Interviewer: The target is a nucleotidyl transferase from Bacteroidota, possibly a single domain of it: MAIKECIILAGGLGTRLRSAVPDLPKCMAPVAGKPFLAHVIGYFQQQGVEKFIFSLGYKSEVIQDYLEAGYPGLQKQYVIEQDPLGTGGAILLACRKATEKNVLILNGDTLFSIQLPALTAFHEQHQAHCTLALKPMQHFDRYGVVEIAENGAIKSFKEKQFYESGLINGGVYALQVATFLKEGLPEKFSFEKDYLEKLYTVRPMFGIVQDEYFIDIGIPEDFEKANRELVNSGK

The starting minibinder is: GPLSPREELDRVAAEAVEAAQRIVREARSPEEAIERLEALRARYAGGDIYDRFRFYMISFYVRKSEEERERRR

Predicted starting complex, target first:
Amino acid sequence: MAIKECIILAGGLGTRLRSAVPDLPKCMAPVAGKPFLAHVIGYFQQQGVEKFIFSLGYKSEVIQDYLEAGYPGLQKQYVIEQDPLGTGGAILLACRKATEKNVLILNGDTLFSIQLPALTAFHEQHQAHCTLALKPMQHFDRYGVVEIAENGAIKSFKEKQFYESGLINGGVYALQVATFLKEGLPEKFSFEKDYLEKLYTVRPMFGIVQDEYFIDIGIPEDFEKANRELVNSGK
Amino acid sequence: GPLSPREELDRVAAEAVEAAQRIVREARSPEEAIERLEALRARYAGGDIYDRFRFYMISFYVRKSEEERERRR
């Protein structure tokens, strides 16, 4: 079955930049002449996503204004965190808006150009509760490494340090909604720490390697790089 | 053909971004950049949705210049 719904985590991070100017969420930062979020939406529309559930933080009016004015025909819903719930709590709350078996989870400050049909097929084949898209990287120190078995089952999550090479968690997940809702997870939690890293040994959690374009605009070097690399994207 | 609502909004925002980037490149200090960016942004205060997006885009560069000023202190 095609995954046609996604949750974009676009909340909260702008509120940590306390200044005299209005909060500007990181996903709204201008990259190659338009909000970064536009690049994310455009790519995943191309991949077949039809419904976008936006998980938004406090003072998210700029995101809503942009989406209502710029995407009036987009099938979209908003879920507003009144208080920070963590990535897990945000996903949990947003999953209540999902209407299909599986949902794609995206981060609003990264673009990982995964091949959604491949991710979907892999996720369905393994009857996974959660499938992580993994980016192979070399000579890095800003990410932990995810190890997988030959069949893709998650074997370990290693802490951030320098690695010559490794597979990193790219922040894109296929998630089976019903099984996630049944876990009995608390209202506020980290998806990575409290779900993935706690349950991978007892739940079917898999990783699929996607050696595709990956950029995290929260990293200053990546932000500058994205401004050069995405210039012709979505013209 | 005519621009879609998103394309028109993005076009307007891109023009504001280009103007803001020019100010940052030409400014001799973060303080000068902030002053000029705030003057540019003020043109769009209290306007329609297009002006609001111009305001937001320019505000991104005000914030970046403020961070640069603090880093240099």
């Amino acid at each position: 079955m095609a995954i046609k719904e996604c949750i974009i985590l676009a909340g909260g991070l702008g509120t940590r930049l306390r200044s005299a100017v209005p909060d500007l969420p990181k996903c709204m930062a201008p990259v190659a002449g338009k909000p970064f979020l536009a690049h994310v939406i455009g790519y995943f529309q191309q991949q077949g996503v039809e419904k976008f559930i936006f998980s938004l933080g406090y003072k998210s009016e700029v995101i809503q204004d942009y989406l209502e004015a710029g995407y009036p025909g987009l099938q979209k819903q908003y879920v507003i965190e009144q208080d920070p719930l963590g990535t897990g709590g945000a996903i949990l709350l947003a999953c209540r808006k999902a209407t299909e078996k599986n949902v794609l989870i995206l981060n609003g400050d990264t673009l990982f150009s995964i091949q959604l049909p491949a991710l979907t097929a892999f996720h369905e084949q393994h009857q996974a509760h959660c499938t992580l898209a993994l980016k192979p990287m070399q000579h890095f120190d800003r990410y932990g490494v995810v190890e997988i078995a030959e069949n893709g089952a998650i074997k370990s999550f290693k802490e951030k340090q320098f690695y010559e090479s490794g597979l990193i968690n790219g922040g894109v997940y296929a998630l089976q909604v019903a099984t996630f809702l049944k876990e009995g997870l608390p209202e506020k939690f980290s998806f990575e720490k409290d779900y993935l890293e706690k349950l991978y040994t007892v739940r079917p959690m898999f990783g699929i390697v996607q050696d595709e374009y990956f950029i995290d605009i929260g990293i200053p070097e990546d932000f500058e790089k994205a401004n050069r690399e995405l210039v012709n994207s979505g013209k | 053909g005519p621009l879609s609502p998103r394309e028109e909004l993005d076009r307007v925002a891109a023009e504001a971004v280009e103007a803001a980037q020019r100010i940052v490149r030409e400014a001799r200090s973060p303080e000068e950049a902030i002053e000029r960016l705030e003057a540019l942004r003020a043109r769009y205060a209290g306007g329609d949705i297009y002006d609001r997006f111009r305001f937001y885009m320019i505000s991104f560069y005000v914030r970046k210049s403020e961070e640069e000023r603090e880093r240099r202190r």

Designer: Every structure and binding outcome here is computed, and none is measured.

Interviewer: Is predicted binding better after the binder substitutions I49L and R52A, or not?

Designer: Not better; it's worse. In the binder's third helix, Ile49 rests against target Asp65 and Arg52 forms a salt bridge with it. Leu49 only grazes target Ala69, and alanine has neither the reach nor the charge for the bridge. Losing that hold on Asp65 is the likely cost.

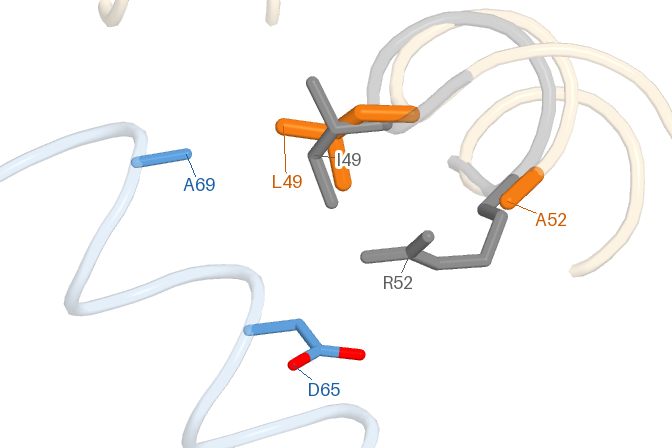
I49L and R52A beside target Asp65 and Ala69, with old side chains gray, new ones orange and target residues blue. These views use one predicted model apiece and draw its polar contacts as dashes; some don't hold up in repeat predictions, and the text doesn't count them.

Interviewer: Is the expected effect of R41Q with E66D enhancing, neutral or detrimental?

Designer: Neutral. Binder Arg41, in the second helix, only brushes target Val21, and Gln41 makes no lasting contact. In the third helix, Glu66 skims target Ser19, while the shorter Asp66 settles against Val21. Both positions seem peripheral.

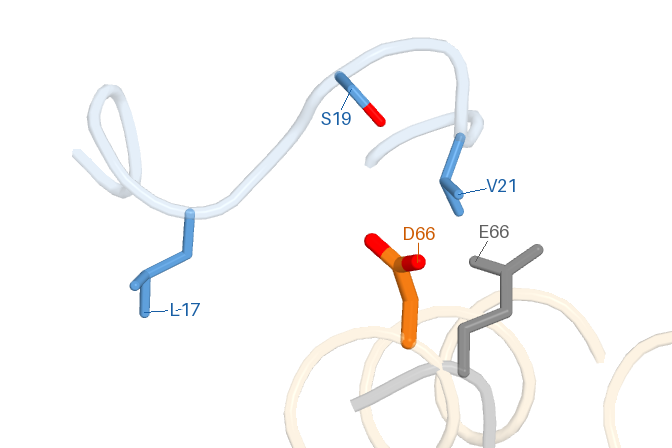
E66D near target Leu17, Ser19 and Val21.

Interviewer: Do L9Y and R63Y do anything to predicted binding at all?

Designer: Not really. In the binder's first helix, Tyr9 covers target Tyr66 and Ala69 as leucine does. Binder Arg63, in the third helix, touches target Leu17, Asp23 and Leu24 and hydrogen-bonds to the backbone of Pro22 and Leu24. Tyr63 trades all that for contact with Val21, so the network looks dispensable, unless Tyr9 compensates.

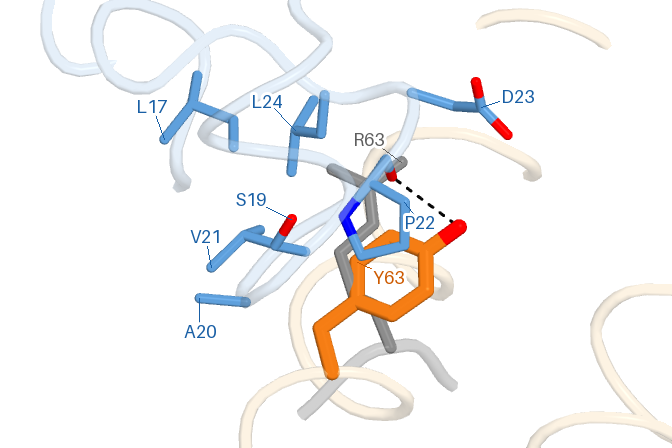
R63Y by the target stretch from Leu17 to Leu24.

Interviewer: Is the variant with V17K and R63Q predicted to strengthen or weaken binding?

Designer: To weaken it greatly, leaving no reliable bound structure. Binder Val17, in the first helix, normally lies on target Pro30. Since position 63 can lose its arginine, I suspect the charged lysine at that nonpolar contact, though it isn't tested alone.

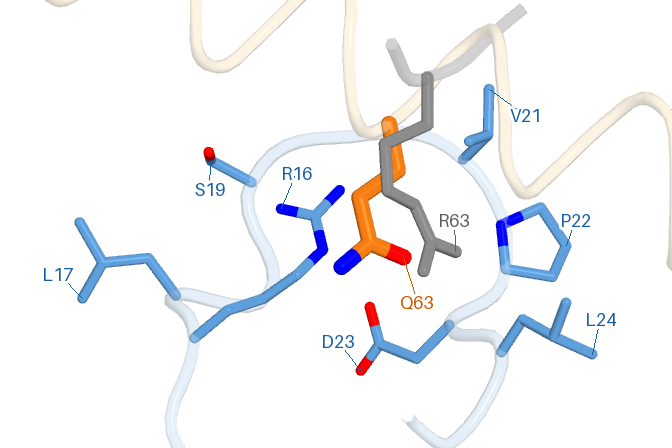
R63Q with target Leu17, Pro22, Asp23 and Leu24.

Interviewer: Is modelled binding better after V62A and R63V?

Designer: No, about the same. Binder Val62, in the third helix, hardly reaches target Val21, so alanine gives up little. Val63 keeps the contact with target Leu17 but loses the hydrogen bonds, again suggesting that arginine is optional here.

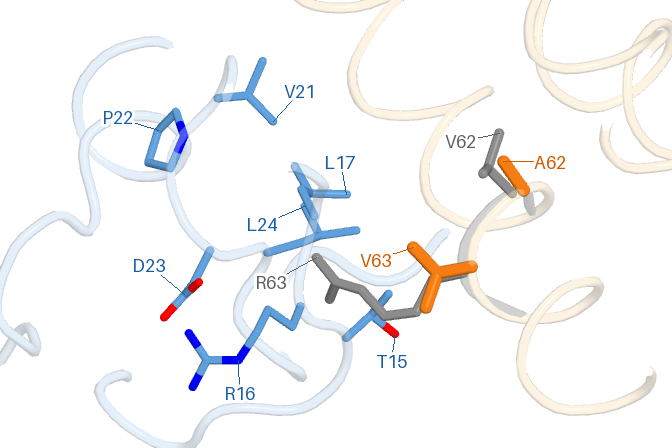
R63V and V62A near target Leu17, Val21 and Leu24.

Interviewer: How would you classify the predicted effect of I49L with R52Q?

Designer: Detrimental. Binder Leu49 and Gln52 only graze target Asp65. Glutamine is polar, but lacks the positive charge for a salt bridge. Both variants that remove the bridge also carry I49L, so I can't separate the two effects.

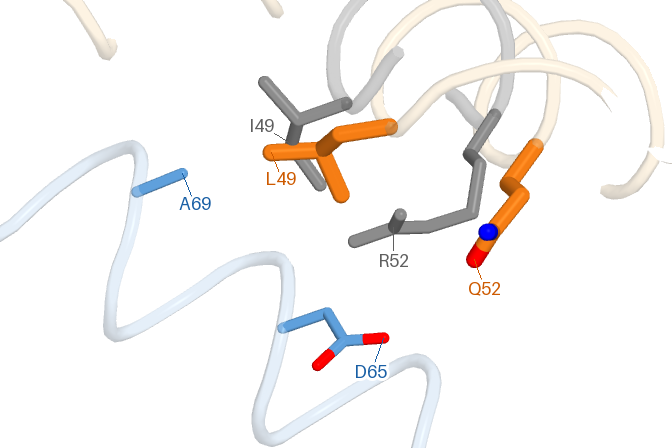
I49L and R52Q beside target Asp65 and Ala69.

Interviewer: Do D10S and Y56N change expected binding at all?

Designer: Yes, they weaken it. Binder Asp10, in the first helix, lies against target Lys34 and hydrogen-bonds to Tyr66; the shorter serine loses that bond and just skims Gly33 and Lys34. In the third helix, Asn56 still meets target Val62, but offers less nonpolar surface than tyrosine. Either loss could matter.

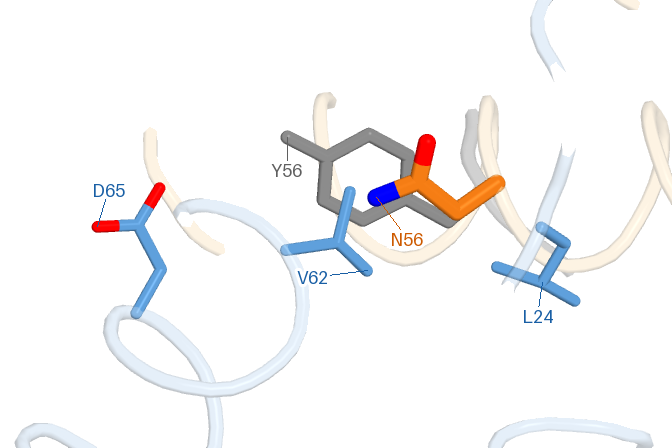
Y56N with target Leu24, Val62 and Asp65.

Interviewer: Are I49E and F60Y predicted to strengthen or weaken binding?

Designer: To weaken it. Binder Glu49 loses isoleucine's contact with target Asp65, perhaps because like charges repel, and barely reaches Ala69. In the third helix, Tyr60 keeps phenylalanine's contacts with target Leu24, Ala29, Pro30 and Phe223, though its hydroxyl may suit that hydrophobic patch poorly.

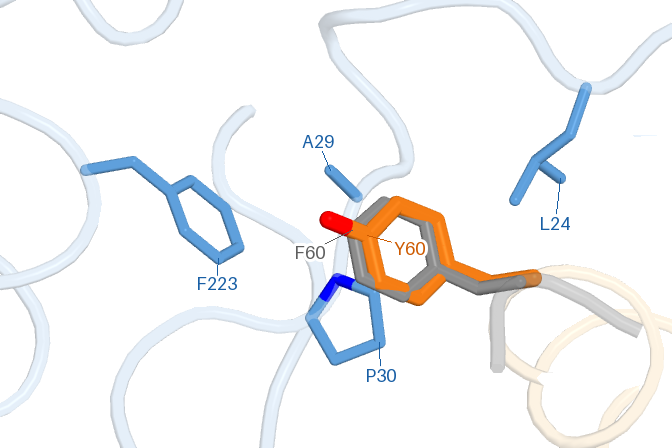
F60Y among target Leu24, Ala29, Pro30 and Phe223.

Interviewer: Does predicted binding improve with R6M and A14Q?

Designer: No, it's worse. Binder Arg6, in the first helix, sits near the similarly charged target Lys34. Methionine removes that charge and still touches target Gly70 and Tyr71, but the backbone hydrogen bond to Gly70 goes. Further along, Ala14 fits against target Gly33, while the larger glutamine scarcely touches it.

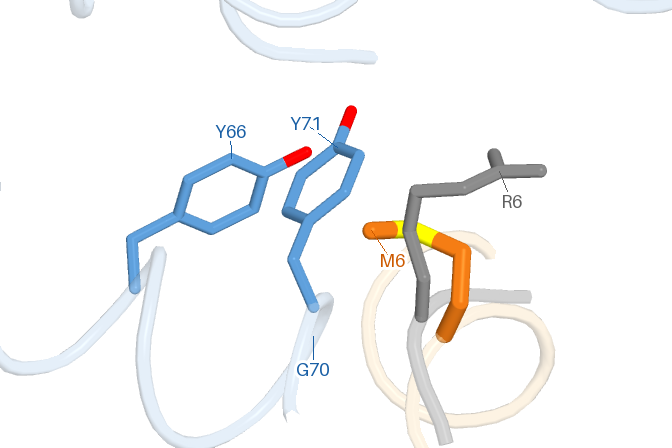
R6M near target Tyr66, Gly70 and Tyr71.

Interviewer: In the predictions, is M57V with V62F enhancing, neutral or detrimental?

Designer: Detrimental. Binder Met57, in the third helix, reaches target Pro30, which the short, branched valine only brushes. Binder Phe62 finds no stable partner despite its size. As position 62 tolerates alanine, lost reach at 57 is plausible, though the added bulk could also contribute.

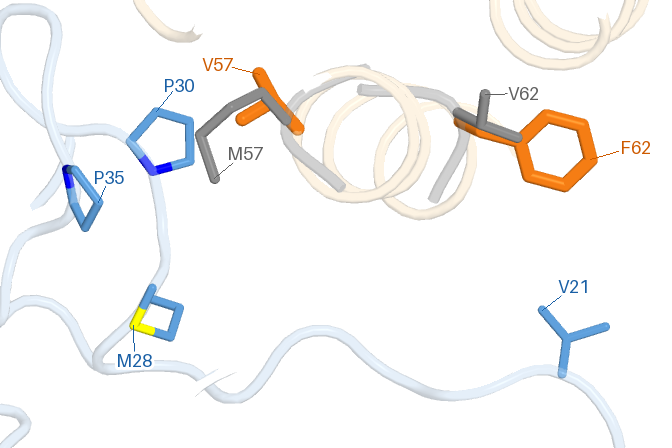
M57V and V62F with target Val21, Met28, Pro30 and Pro35.

Interviewer: Do D10Y and E66Y have any effect on modelled binding?

Designer: Yes, they weaken it sharply, and no convincing complex emerges. Binder Glu66 makes only a glancing contact, so suspicion falls on position 10, where a bulky ring replaces the small acid beside target Lys34 and Tyr66.

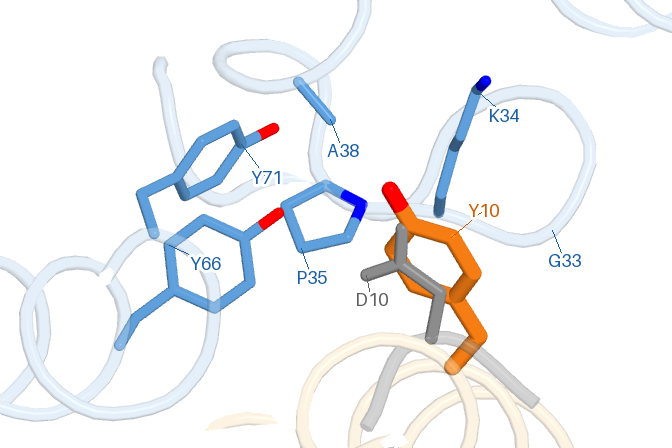
D10Y near target Gly33, Lys34, Pro35 and Tyr66.

Interviewer: Is R6M with R41I predicted to strengthen or weaken binding?

Designer: Neither; it stays about the same. Binder Met6 again touches target Gly70 and Tyr71, Ile41 loses a faint contact with target Val21, and binder Ala14 gains a backbone hydrogen bond to target Gly33. Methionine seems tolerable, which points to A14Q in the earlier pairing.

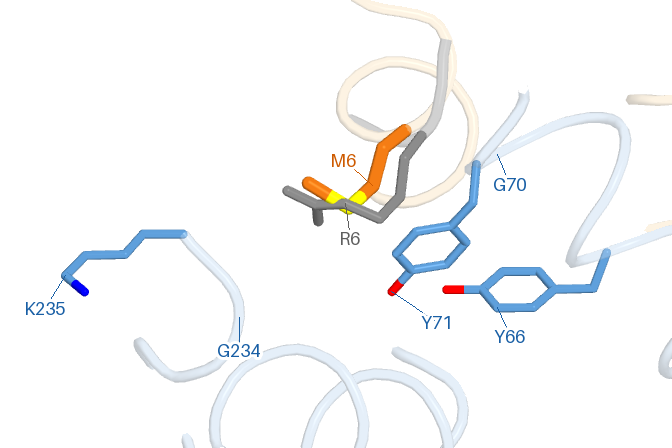
R6M beside target Tyr66, Gly70 and Tyr71.

Interviewer: Is predicted binding better after R6Q and V17I, or not?

Designer: Better, yes, and both carry forward into a new running best. Binder Gln6 removes the positive charge near target Lys34 while keeping the backbone hydrogen bond to Gly70 and the contacts with Gly70 and Tyr71. The slightly larger Ile17 covers target Gly33 as well as Pro30, and binder Met57 now rests on target Pro35 instead of Pro30. Less repulsion and fuller packing may both help.

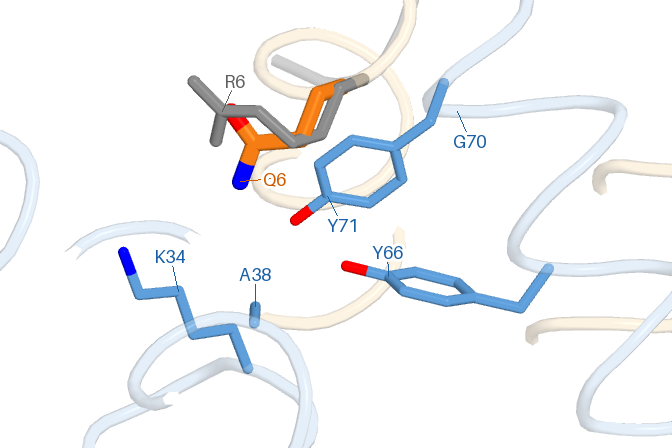
R6Q with target Lys34, Tyr66, Gly70 and Tyr71.

Interviewer: Against that running best, how would you classify the computed effect of L9D with M57H?

Designer: Strongly detrimental, with no trustworthy bound structure. Binder Leu9 normally covers target Tyr66, Ala69 and Gly70, and Met57 touches Pro35. Both become polar, and burying aspartate's charge would probably be especially costly.

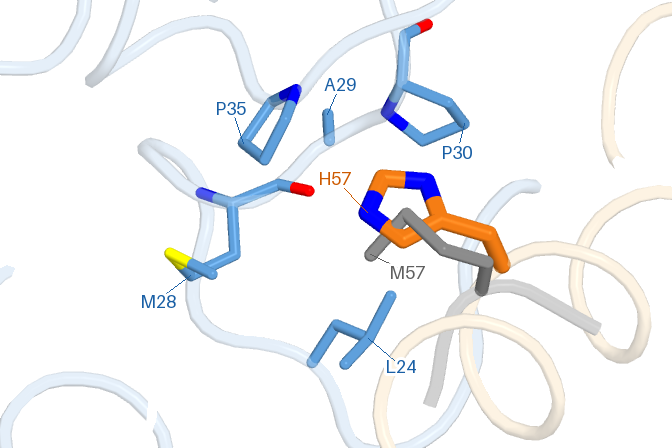
M57H near target Met28, Pro30 and Pro35.

Interviewer: Do D10Y and R52N do anything to expected binding?

Designer: Yes, they weaken it severely, and the binder's placement becomes uncertain. They remove binder Asp10's hydrogen bond to target Tyr66 and Arg52's salt bridge to target Asp65. Both D10Y variants fare this way, suggesting that the ring doesn't fit.

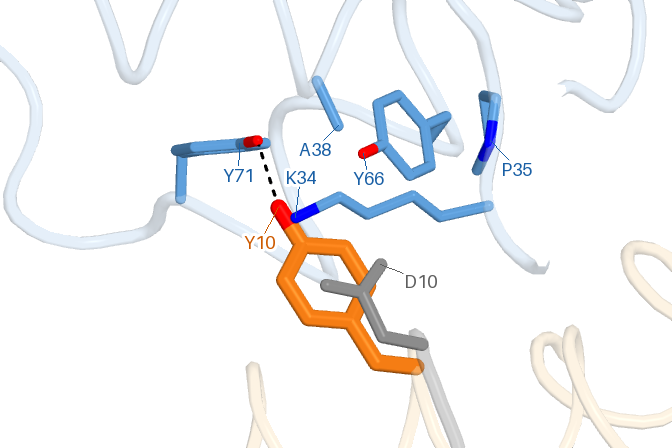
D10Y beside target Lys34, Pro35 and Tyr66.

Interviewer: Are P5L and L9K predicted to strengthen or weaken binding?

Designer: To weaken it greatly; the complex can't be modelled with confidence. Binder Pro5, at the start of the first helix, touches target Gly70 and Pro72, and leucine lacks its rigidity. Lys9 brings a charge to the nonpolar contact with target Tyr66 and Ala69, which seems the likelier problem.

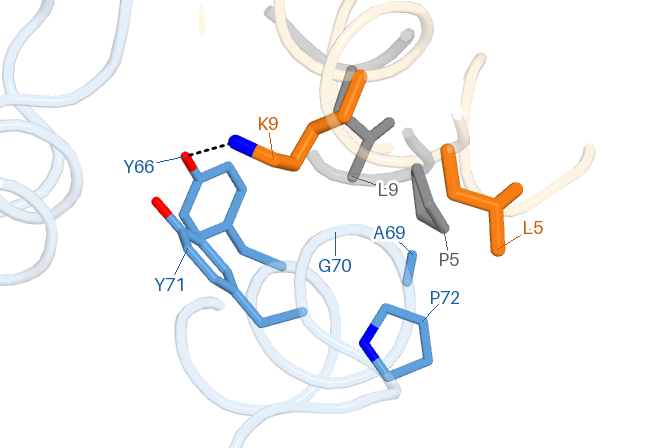
L9K and P5L near target Tyr66, Ala69, Gly70 and Pro72.

Interviewer: Is modelled binding better after L9N and E67V?

Designer: No, far worse, again without a dependable structure. Binder Glu67, in the third helix, has no regular target contact, so Asn9 is the main suspect. Leucine and tyrosine are accepted there, while the aspartate, lysine and asparagine variants all fare badly. I infer that it needs a sizeable hydrophobic surface.

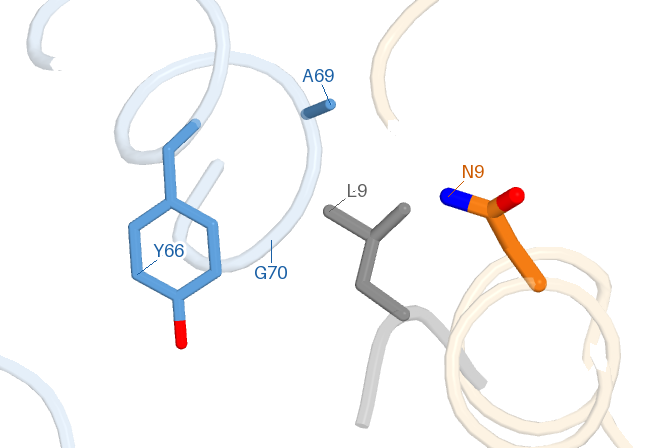
L9N laid onto the earlier design's pose, by target Tyr66, Ala69 and Gly70.

Interviewer: Is the predicted effect of A13M with R72Q enhancing, neutral or detrimental?

Designer: Enhancing, and both join the running best. Binder Ala13, in the first helix, barely reaches target Gly33, whereas the long, flexible methionine lies against Pro35 and Tyr66. Binder Met57 also regains target Pro30, although some contacts of binder Pro5, Gln6 and Asp10 drop away. Position 72, at the end of the third helix, has no steady contact either way, so Met13 is the probable source, though it isn't isolated.

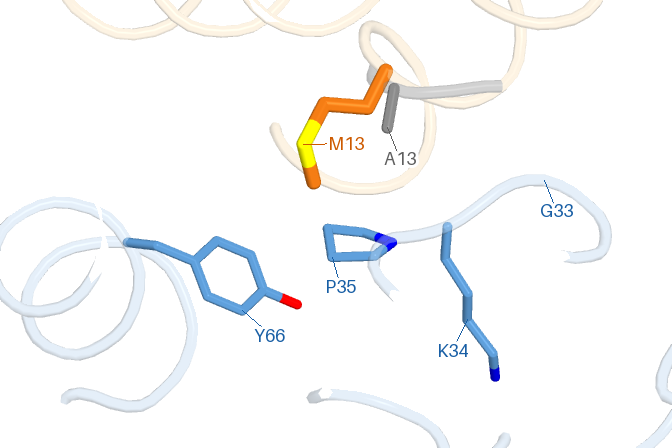
A13M with target Gly33, Lys34, Pro35 and Tyr66.

Interviewer: Which design is best overall?

Designer: The one carrying R6Q, A13M, V17I and R72Q. It has a confidently modelled interface and is predicted to bind far better than the start.

Its sequence is: GPLSPQEELDRVMAEAIEAAQRIVREARSPEEAIERLEALRARYAGGDIYDRFRFYMISFYVRKSEEERERQR

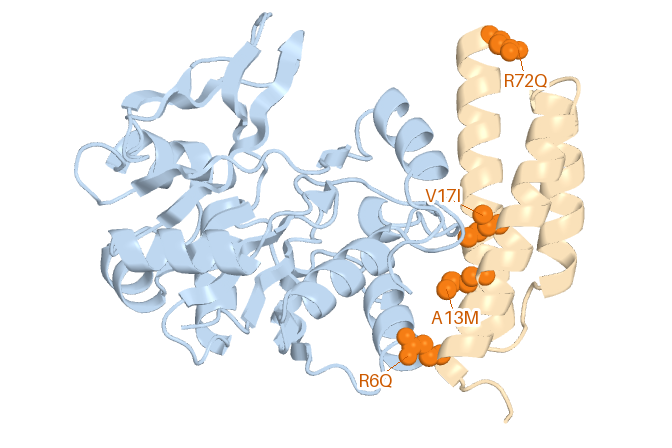
The whole final complex, with the target pale blue, the binder pale orange and side chains that differ from the start as orange spheres.

Interviewer: What does this target want from a binder?

Designer: The predictions favor hydrophobic coverage from the binder's first and third helices. In the first, that means a large hydrophobic residue at 9 against target Tyr66 and Ala69, methionine at 13 reaching Pro35 and Tyr66, and isoleucine at 17 over Pro30 and Gly33. Uncharged glutamine suits position 6, where it hydrogen-bonds to the backbone of target Gly70.

In the third helix, binder Phe53, Tyr56, Met57, Phe60 and Tyr61 together cover target Leu24, Ala29, Pro30, Val62, Tyr66 and Phe223, though Phe53 and Tyr61 go untested. The predictions also favor keeping Ile49, along with Arg52 for its salt bridge to target Asp65. Binder Arg63 ends up paired with target Asp23, but appears replaceable, as does Arg41.

Since the substitutions come in pairs, individual blame is an inference. Still, the predictions argue against charged or small polar residues at binder position 9, lysine at 17, replacing Asp10 with serine or tyrosine, glutamine in place of Ala14, and shorter or more polar side chains at 56 and 57.